# Shaping a nanobody against a RelE/StbE toxin

An arginine on one of the target's helices meets two loops of the starting nanobody, next to a stretch of strands bearing leucine, valine and phenylalanine. The target is a type II toxin-antitoxin mRNA interferase toxin of the RelE/StbE family, from candidate phyla bacteria. All structures and binding changes here are predictions from computation, not observations.

Target sequence: MKRYLFVFSRHADRLFGKLQKNVQSRILKKLAEIQKLQNPLLHAKKLEGMVGRYSFRIGDYRVIVTKKENGQFLVLLILAVGHRKDVYEN

Starting nanobody: QVQLQESGGGLVQAGGSLRLSCTTSGLTSYILVISWFRQAPGEEREFVGAITLSFGITDYADSVKGRFTISRDNAKNTFYLQMNSLKTEDTAVYYCAALAEDPNNIFDATDYWGQGTQVTVSS

A model of the two together, with the target as the first chain:
């Protein structure tokens, strides 16, 4: 079974750092739960018009990822994170 | 672009402890994840654990969970693998690896590997 790991890109890390602490905690907790699932991408929406991109929903927030294989594990590289009203603008 | 050097390997009795170091250099600000892997002779390379540089999230293989801990020196480009309650089954060459972002393409990230350090656990 492939091991999955959510990893923030440097851009997404900067965006995530601007969110309030309680929102950060909620997102990290949910990502940790999703990461342990057998196939985390079944819990994401595949984004139309954006090949290889997926969106996870955590309340009013969205986490946009792309999939990268890395030897013994599969990286879910977080490209953007933010409120659903703003996340697609950057 | 990123170089990694392991150290701290050696011979230790079962039940003992050992701390490995992974010193990183080069474009270290682009590192996203530091991982530890191990390989025993005739076996495939096995994931041991990882730490993300954002928020310090860790993950460990079930075989080492509760015995091994990954940590970071905040002031240095050095990561540690603390190995406690060692077993003969932990005998292997241990590698650190970095997943680093391409500064010119955020969709591209590359693995970099150290040369390995031998850990031998005797009964």
């Amino acid at each position: 079974m492939k091991r999955y790991l959510f990893v923030f890109s440097r851009h997404a890390d900067r965006l995530f750092g601007k969110l309030q602490k309680n929102v950060q905690s909620r997102i990290l907790k949910k990502l940790a739960e999703i990461q342990k699932l057998q196939n985390p991408l079944l819990h994401a929406k595949k984004l139309e018009g954006m090949v290889g991109r997926y969106s996870f929903r955590i309340g009013d927030y969205r986490v946009i990822v792309t999939k990268k294989e890395n030897g013994q594990f599969l990286v879910l590289l977080i490209l953007a994170v933010g409120h659903r009203k703003d996340v697609y603008e950057n | 672009q990123v170089q990694l050097q392991e150290s701290g390997g050696g011979l230790v009795q079962a039940g003992g402890s050992l701390r490995l170091s992974c010193t990183t250099s080069g474009l270290t600000s682009y590192i996203l994840v530091i991982s530890w892997f191990r390989q025993a002779p005739g076996e495939e390379r096995e994931f041991v654990g990882a730490i993300t540089l954002s928020f310090g999230i860790t993950d460990y293989a079930d075989s080492v969970k509760g015995r091994f801990t990954i940590s970071r020196d905040n002031a240095k480009n050095t990561f540690y693998l603390q190995m406690n309650s060692l077993k003969t089954e932990d005998t292997a060459v241990y590698y650190c690896a970095a997943l680093a972002e391409d500064p010119n393409n955020i969709f591209d990230a590359t693995d970099y590997w150290g040369q390995g350090t031998q850990v031998t656990v005797s009964s």

Numbering is sequential along each chain, with no antibody scheme. Each step makes substitutions in the parent sequence, the best design so far, and is compared with it.

## 1. L32I and S54Y

In the binder, L32 of CDR1 rests against target V7, while S54 of CDR2 touches target F8 and hydrogen-bonds to D13. What is the expected affinity change for the L32I/S54Y variant? None to speak of, so the parent sequence stays.

I32 keeps V7, and Y54 lies against target F8, R10 and D13. The ring's broader contact may offset the lost hydrogen bond.

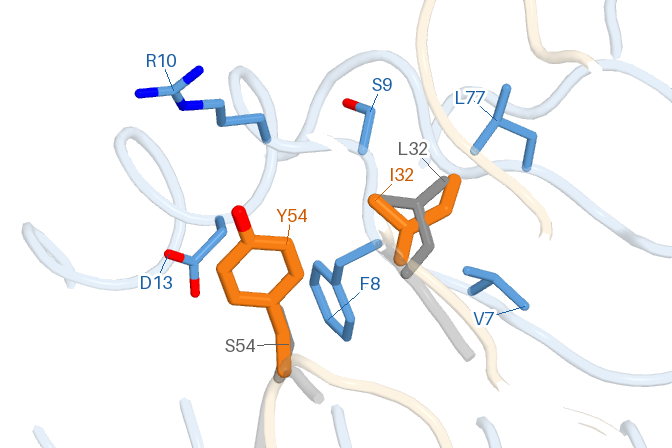
L32I and S54Y near target V7, F8, R10 and D13, with old side chains gray, new ones orange and target residues blue. The close-ups each come from a single predicted structure, whose polar contacts are dashed; some don't hold up in repeat predictions, and the text doesn't count them.

## 2. Y30D and D111Y

Binder Y30 in CDR1 leans on target R10, and D111 in CDR3 hydrogen-bonds to target N70. Is Y30D/D111Y a gain-of-affinity pair? No, predicted affinity is essentially unchanged.

D30 forms a salt bridge with R10, and Y111 rests against N70. One site gains a polar bond as the other loses one, so the effects may cancel.

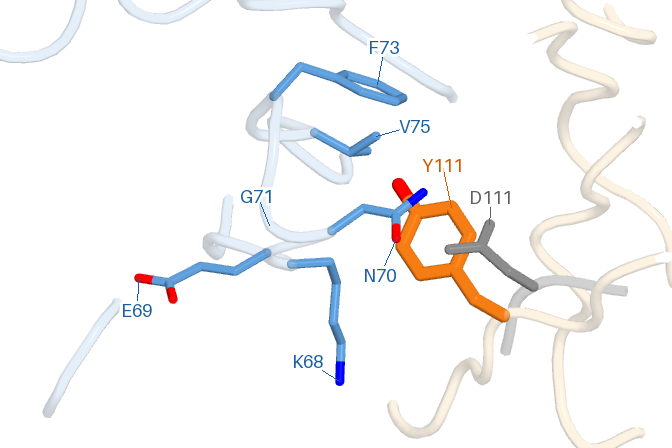
D111Y near target K68, E69 and N70.

## 3. S54L and D111L

Binder S54 and D111 hydrogen-bond to target D13 and N70, respectively. Does the S54L/D111L variant show enhanced predicted affinity over the parent sequence? No, diminished.

L54 touches D13 but leaves target F8, and L111 only grazes target E69. Tyrosine was tolerated at both positions without those bonds, so leucine probably offers too little contact in exchange.

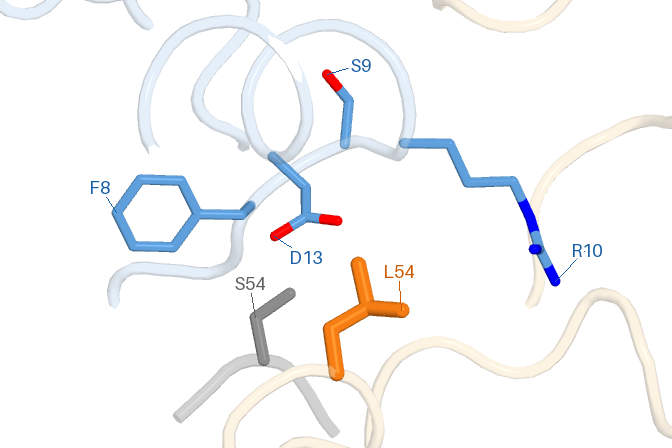
S54L near target F8, R10 and D13.

## 4. D59S and A109S

Binder D59 in CDR2 forms a salt bridge with target R3, and A109 in CDR3 brushes target K68. What affinity change is expected from D59S with A109S? Next to none.

S59 has no lasting contact, while S109 hydrogen-bonds to K68. The salt bridge may be worth little, or the new bond may compensate.

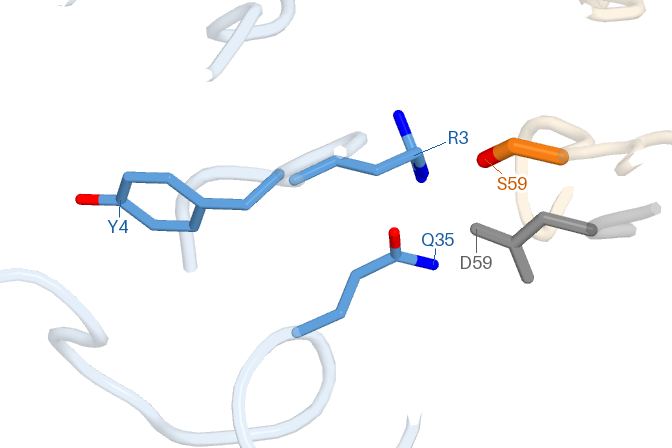
D59S near target R3, Y4 and Q35.

## 5. Y30V and D59I

These substitutions replace the binder's ring beside target R10 and its acid paired with target R3. Do Y30V and D59I bring a gain in affinity? No, the prediction hardly moves.

V30 still touches R10, and I59 reaches target L5 and F73. Binder D62 takes over the salt bridge to R3, which may cushion the change.

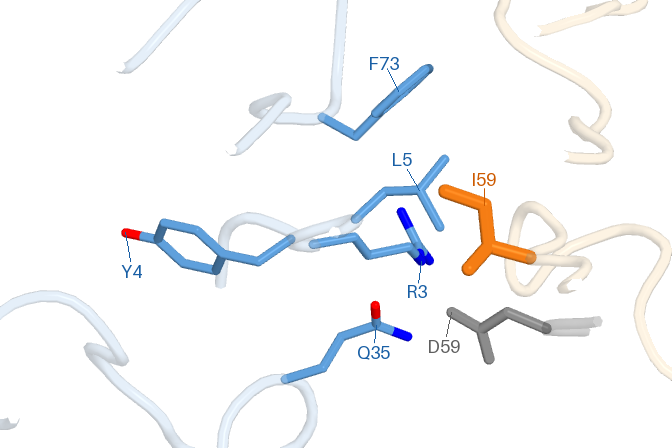
D59I near target R3, L5 and F73.

## 6. Y30F and L32S

Binder Y30 and L32 sit against target R10 and V7, respectively. Is modelled affinity enhanced in the Y30F/L32S variant? No, it is diminished.

F30 preserves its contact, but S32 scarcely reaches target V7 and F8. Lost hydrophobic cover over V7 is the likelier cause, though the pair does not isolate it.

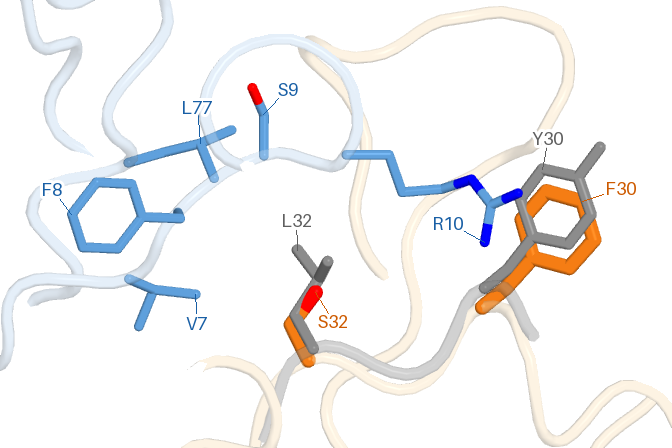
L32S and Y30F near target V7, F8 and R10.

## 7. S29D and D108R

Binder S29 in CDR1 makes a backbone hydrogen bond with target R10, and D108 in CDR3 skims target K68. What is the expected affinity change for S29D/D108R? Nothing appreciable.

D29 only brushes R10, and R108 finds no consistent partner. Neither original residue seems essential.

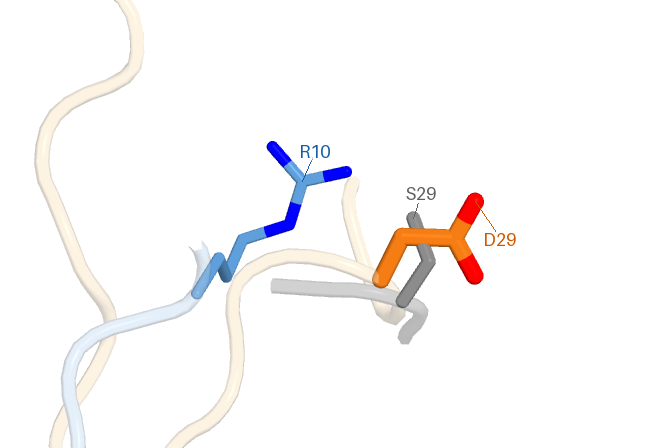
S29D near target R10.

## 8. L32F and D111S

Binder L32 covers target V7, and D111 bonds to target N70. Is L32F/D111S a gain-of-affinity pair? No, computed affinity stays about level.

F32 spreads over target V7, S9 and L77, and S111 keeps the hydrogen bond. Binder E101 gains a salt bridge to target R10 but loses its other contacts there, so gains and losses may balance.

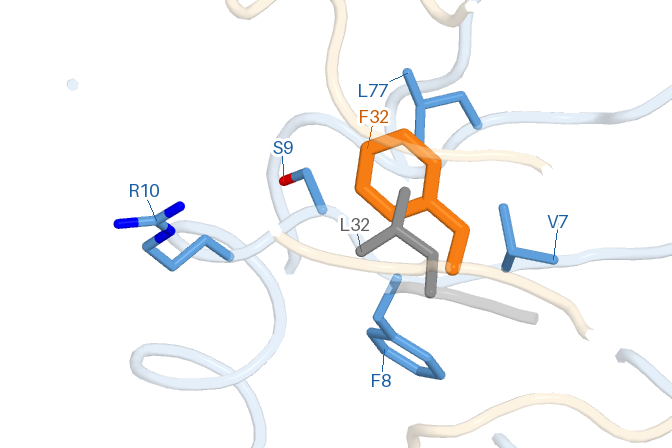
L32F near target V7, S9 and L77.

## 9. L32Q and D59S

Here the binder gives up the leucine on target V7 and the aspartate paired with target R3. Does L32Q/D59S show enhanced predicted affinity? No, it falls below the parent sequence.

Q32 still touches V7, while S59 only grazes target R3, L5 and Q35. Since D59S was tolerated in step 4, suspicion falls on placing a polar amide against a hydrophobic valine.

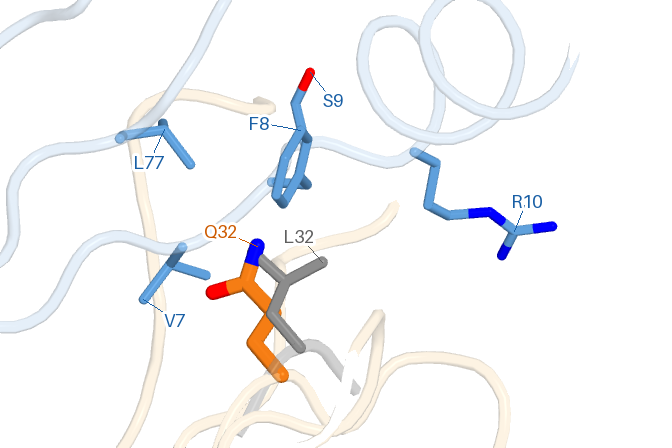
L32Q near target V7, S9 and L77.

## 10. Y30L and F107M

Binder Y30 contacts target R10, and F107 in CDR3 contacts target L79. What affinity change is expected from Y30L with F107M? None of note.

L30 and M107 keep the same partners, suggesting that neither contact needs an aromatic ring.

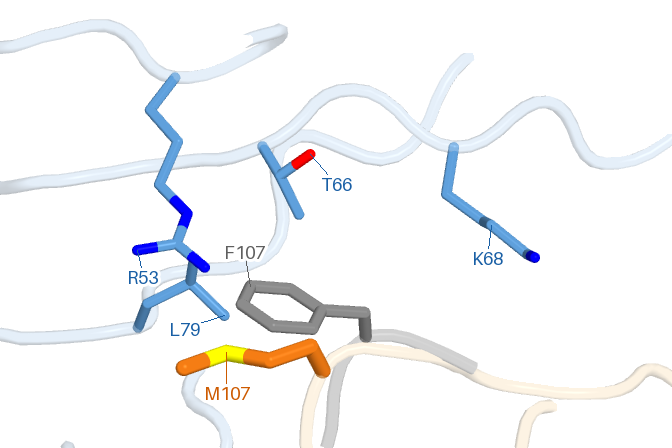
F107M near target R53, K68 and L79.

## 11. L99F and F107E

In the binder's CDR3, L99 lies against target V75 and F107 against target L79. Do L99F and F107E raise affinity? No, it is predicted to remain much the same.

F99 keeps V75 and adds target K68. E107 retains L79, forms a salt bridge with target R53 and makes a backbone hydrogen bond with K68. Removing water from the new charge may cost what these contacts earn.

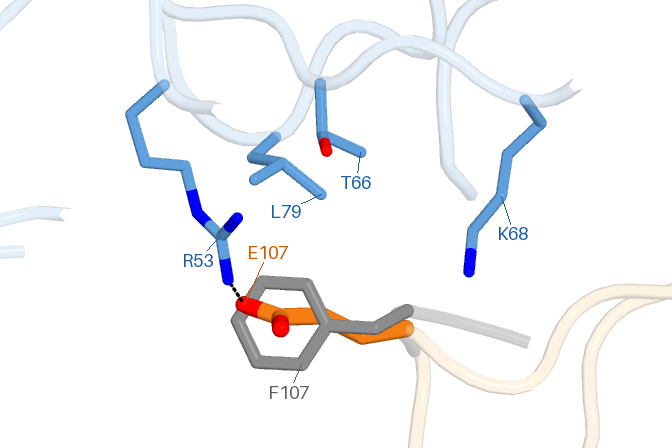
F107E near target R53, K68 and L79.

## 12. L99T and A109G

Binder L99 covers target V75, while A109 just reaches target K68. Does the L99T/A109G variant improve on the parent's modelled affinity? No, affinity is diminished.

T99 touches target N70 and leaves V75, which both leucine and phenylalanine covered. That loss is a plausible cause, although glycine may also loosen the loop.

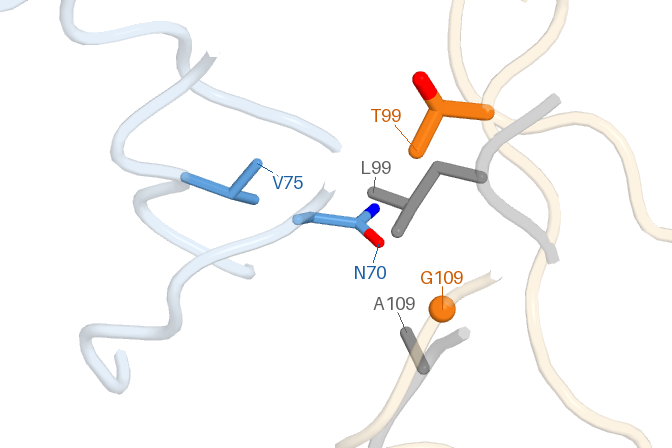
L99T and A109G near target N70 and V75.

## 13. S29Y and Y30W

Binder S29 and Y30 both meet target R10, through a backbone hydrogen bond and side-chain contact, respectively. What is the expected affinity change for S29Y/Y30W? Little or none.

Y29 keeps the bond, and both new rings lie against R10. Extra aromatic surface here appears to add little.

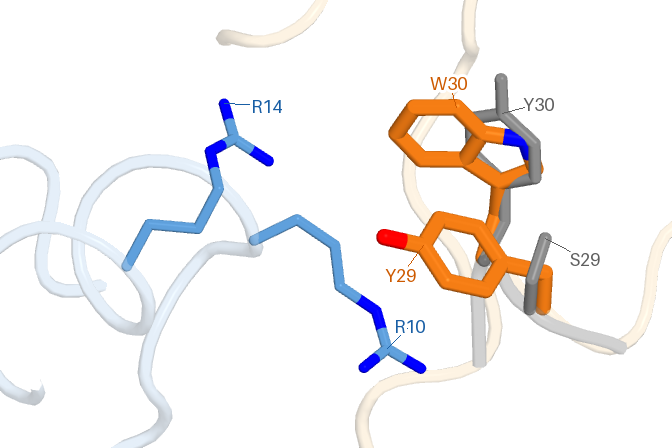
S29Y and Y30W near target R10 and R14.

## 14. T52Y and S54K

In the binder's CDR2, T52 touches target L5, and S54 meets target F8 and D13. Is T52Y/S54K a gain-of-affinity pair? No, predicted affinity drops sharply.

The model cannot place this variant reliably, so contacts offer no explanation. A rigid ring at 52 might crowd the strand, but either substitution could be responsible.

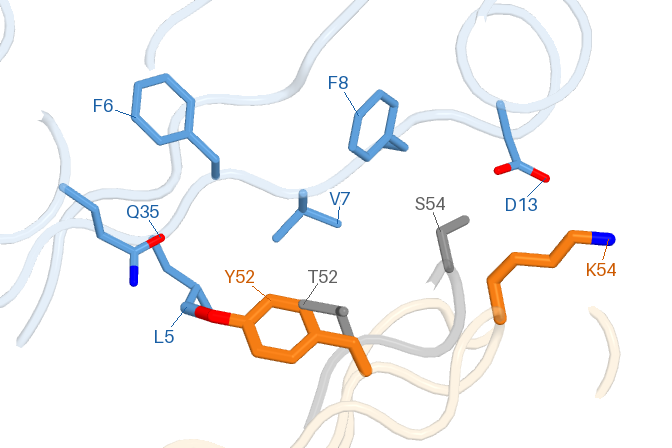
T52Y and S54K near target L5, F8 and D13.

## 15. F55R and E101D

Binder F55 in CDR2 nestles among target F8, F16 and L28. E101 in CDR3 touches target S9 and R10, hydrogen-bonding to the latter's backbone. Does F55R/E101D show enhanced predicted affinity? No, comparable.

R55 keeps F8 and F16, and trades L28 for a salt bridge with target D13. D101 retains the backbone bond but leaves S9. A gain at one position could be masking a loss at the other.

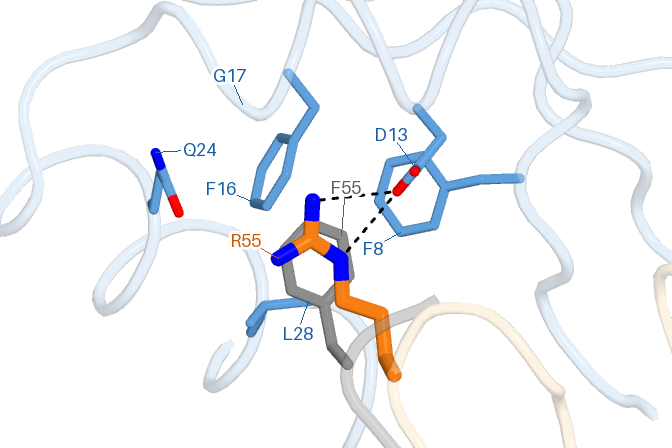
F55R near target F8, D13, F16 and L28.

## 16. T52R and I106R

Binder T52 rests on target L5, and I106 in CDR3 only brushes target L77. What is the expected affinity change for T52R/I106R? An increase, and this variant becomes the parent sequence.

R52 hydrogen-bonds to the backbone of target F6 and to Q35, while R106 settles against target H11. Arginine's reach probably helps both find new partners, though their shares cannot be separated. The gain comes despite losing the salt bridge from binder D59 to target R3.

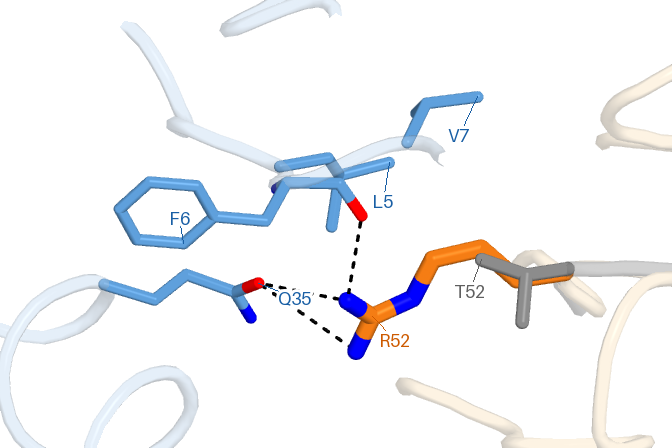
T52R near target L5, F6 and Q35.

## 17. V33F and E101D

In the new parent, V33 of CDR1 touches target V7, and E101 bonds to the backbone of target R10. Is V33F/E101D a gain-of-affinity pair? No, it greatly reduces predicted affinity.

F33 contacts target L5, V7 and F73, and D101 keeps the backbone bond, so the contacts do not explain a loss this large. E101D was tolerated in step 15, in a different setting, which hints that phenylalanine is too bulky at 33.

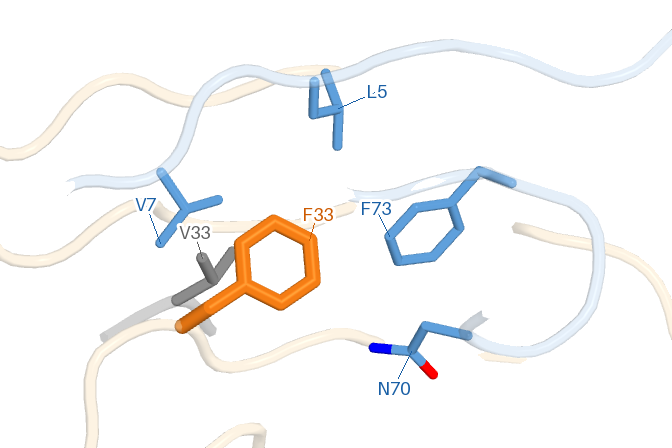
V33F near target L5, V7 and F73.

## 18. V33L and F55R

Binder V33 sits on target V7, and F55 among target F8, F16 and L28. Does V33L/F55R show enhanced predicted affinity over the parent sequence? Yes, enhanced, and both substitutions are carried forward.

L33 spans target V7 and F73, perhaps filling the space without crowding it. R55 pairs with target D13 while still touching F16, and binder I57 now covers L28. The step 15 pair containing F55R brought no gain, so leucine may matter here, but neither substitution is tested alone.

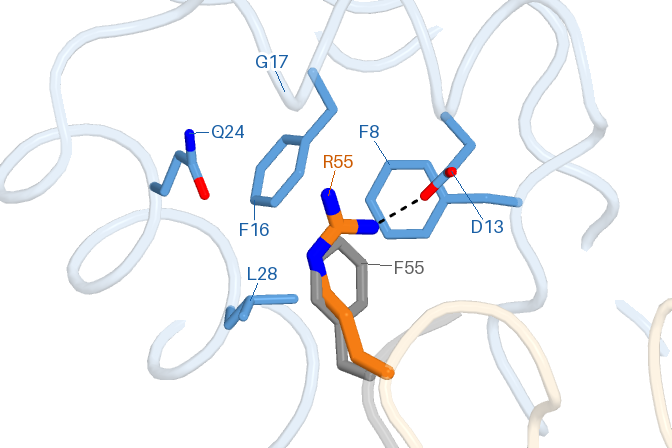
F55R near target D13, F16 and L28.

## 19. Y30R and N104F

Binder Y30 leans on target R10, while N104 in CDR3 has no stable partner. What is the expected affinity change for Y30R/N104F? None to speak of, so the parent is kept.

R30 brings its positive charge close to R10, and F104 remains without a partner. Tolerance of either charge suggests that position 30 contributes little.

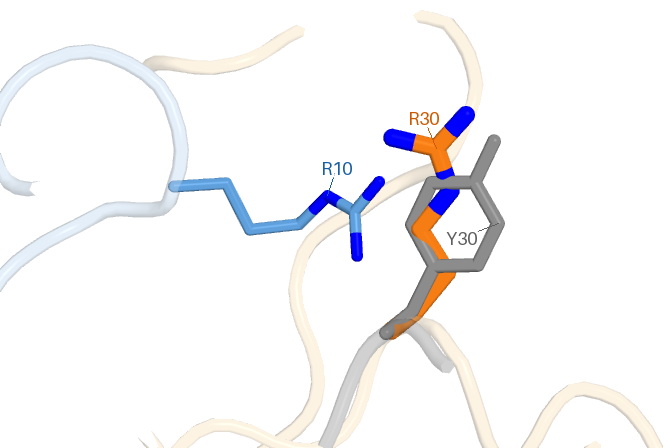
Y30R near target R10.

## What this target wants

The best design comes from step 18 and carries V33L, T52R, F55R and I106R. It is predicted to bind far better than the starting nanobody, with a confidently modelled interface.

Final nanobody: QVQLQESGGGLVQAGGSLRLSCTTSGLTSYILLISWFRQAPGEEREFVGAIRLSRGITDYADSVKGRFTISRDNAKNTFYLQMNSLKTEDTAVYYCAALAEDPNNRFDATDYWGQGTQVTVSS

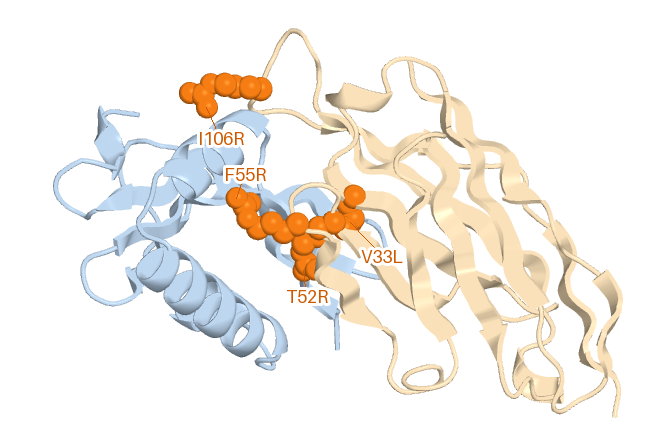
The final complex, with the target pale blue, the binder pale orange and side chains that differ from the start as orange spheres.

The predictions favor hydrophobic cover over the target's strands: leucine, isoleucine or phenylalanine at binder 32 on V7, leucine at 33 between V7 and F73, and leucine or phenylalanine at 99 on V75. Binder framework residues F37 and F47, never varied, also contact target F73.

Around that core, they favor long side chains that reach polar partners: binder R52 for the target's F6 backbone and Q35, R55 for D13, and R106 for H11. Each arrived as half of a pair, so individual credit is uncertain. Binder positions 30, 59 and 107 accept varied chemistry without predicted gain.

The predictions disfavor variants with polar residues at binder 32, threonine at 99 with glycine at 109, or leucine at both 54 and 111. They weigh most heavily against V33F with E101D and T52Y with S54K, both of which put a bulky ring near target L5.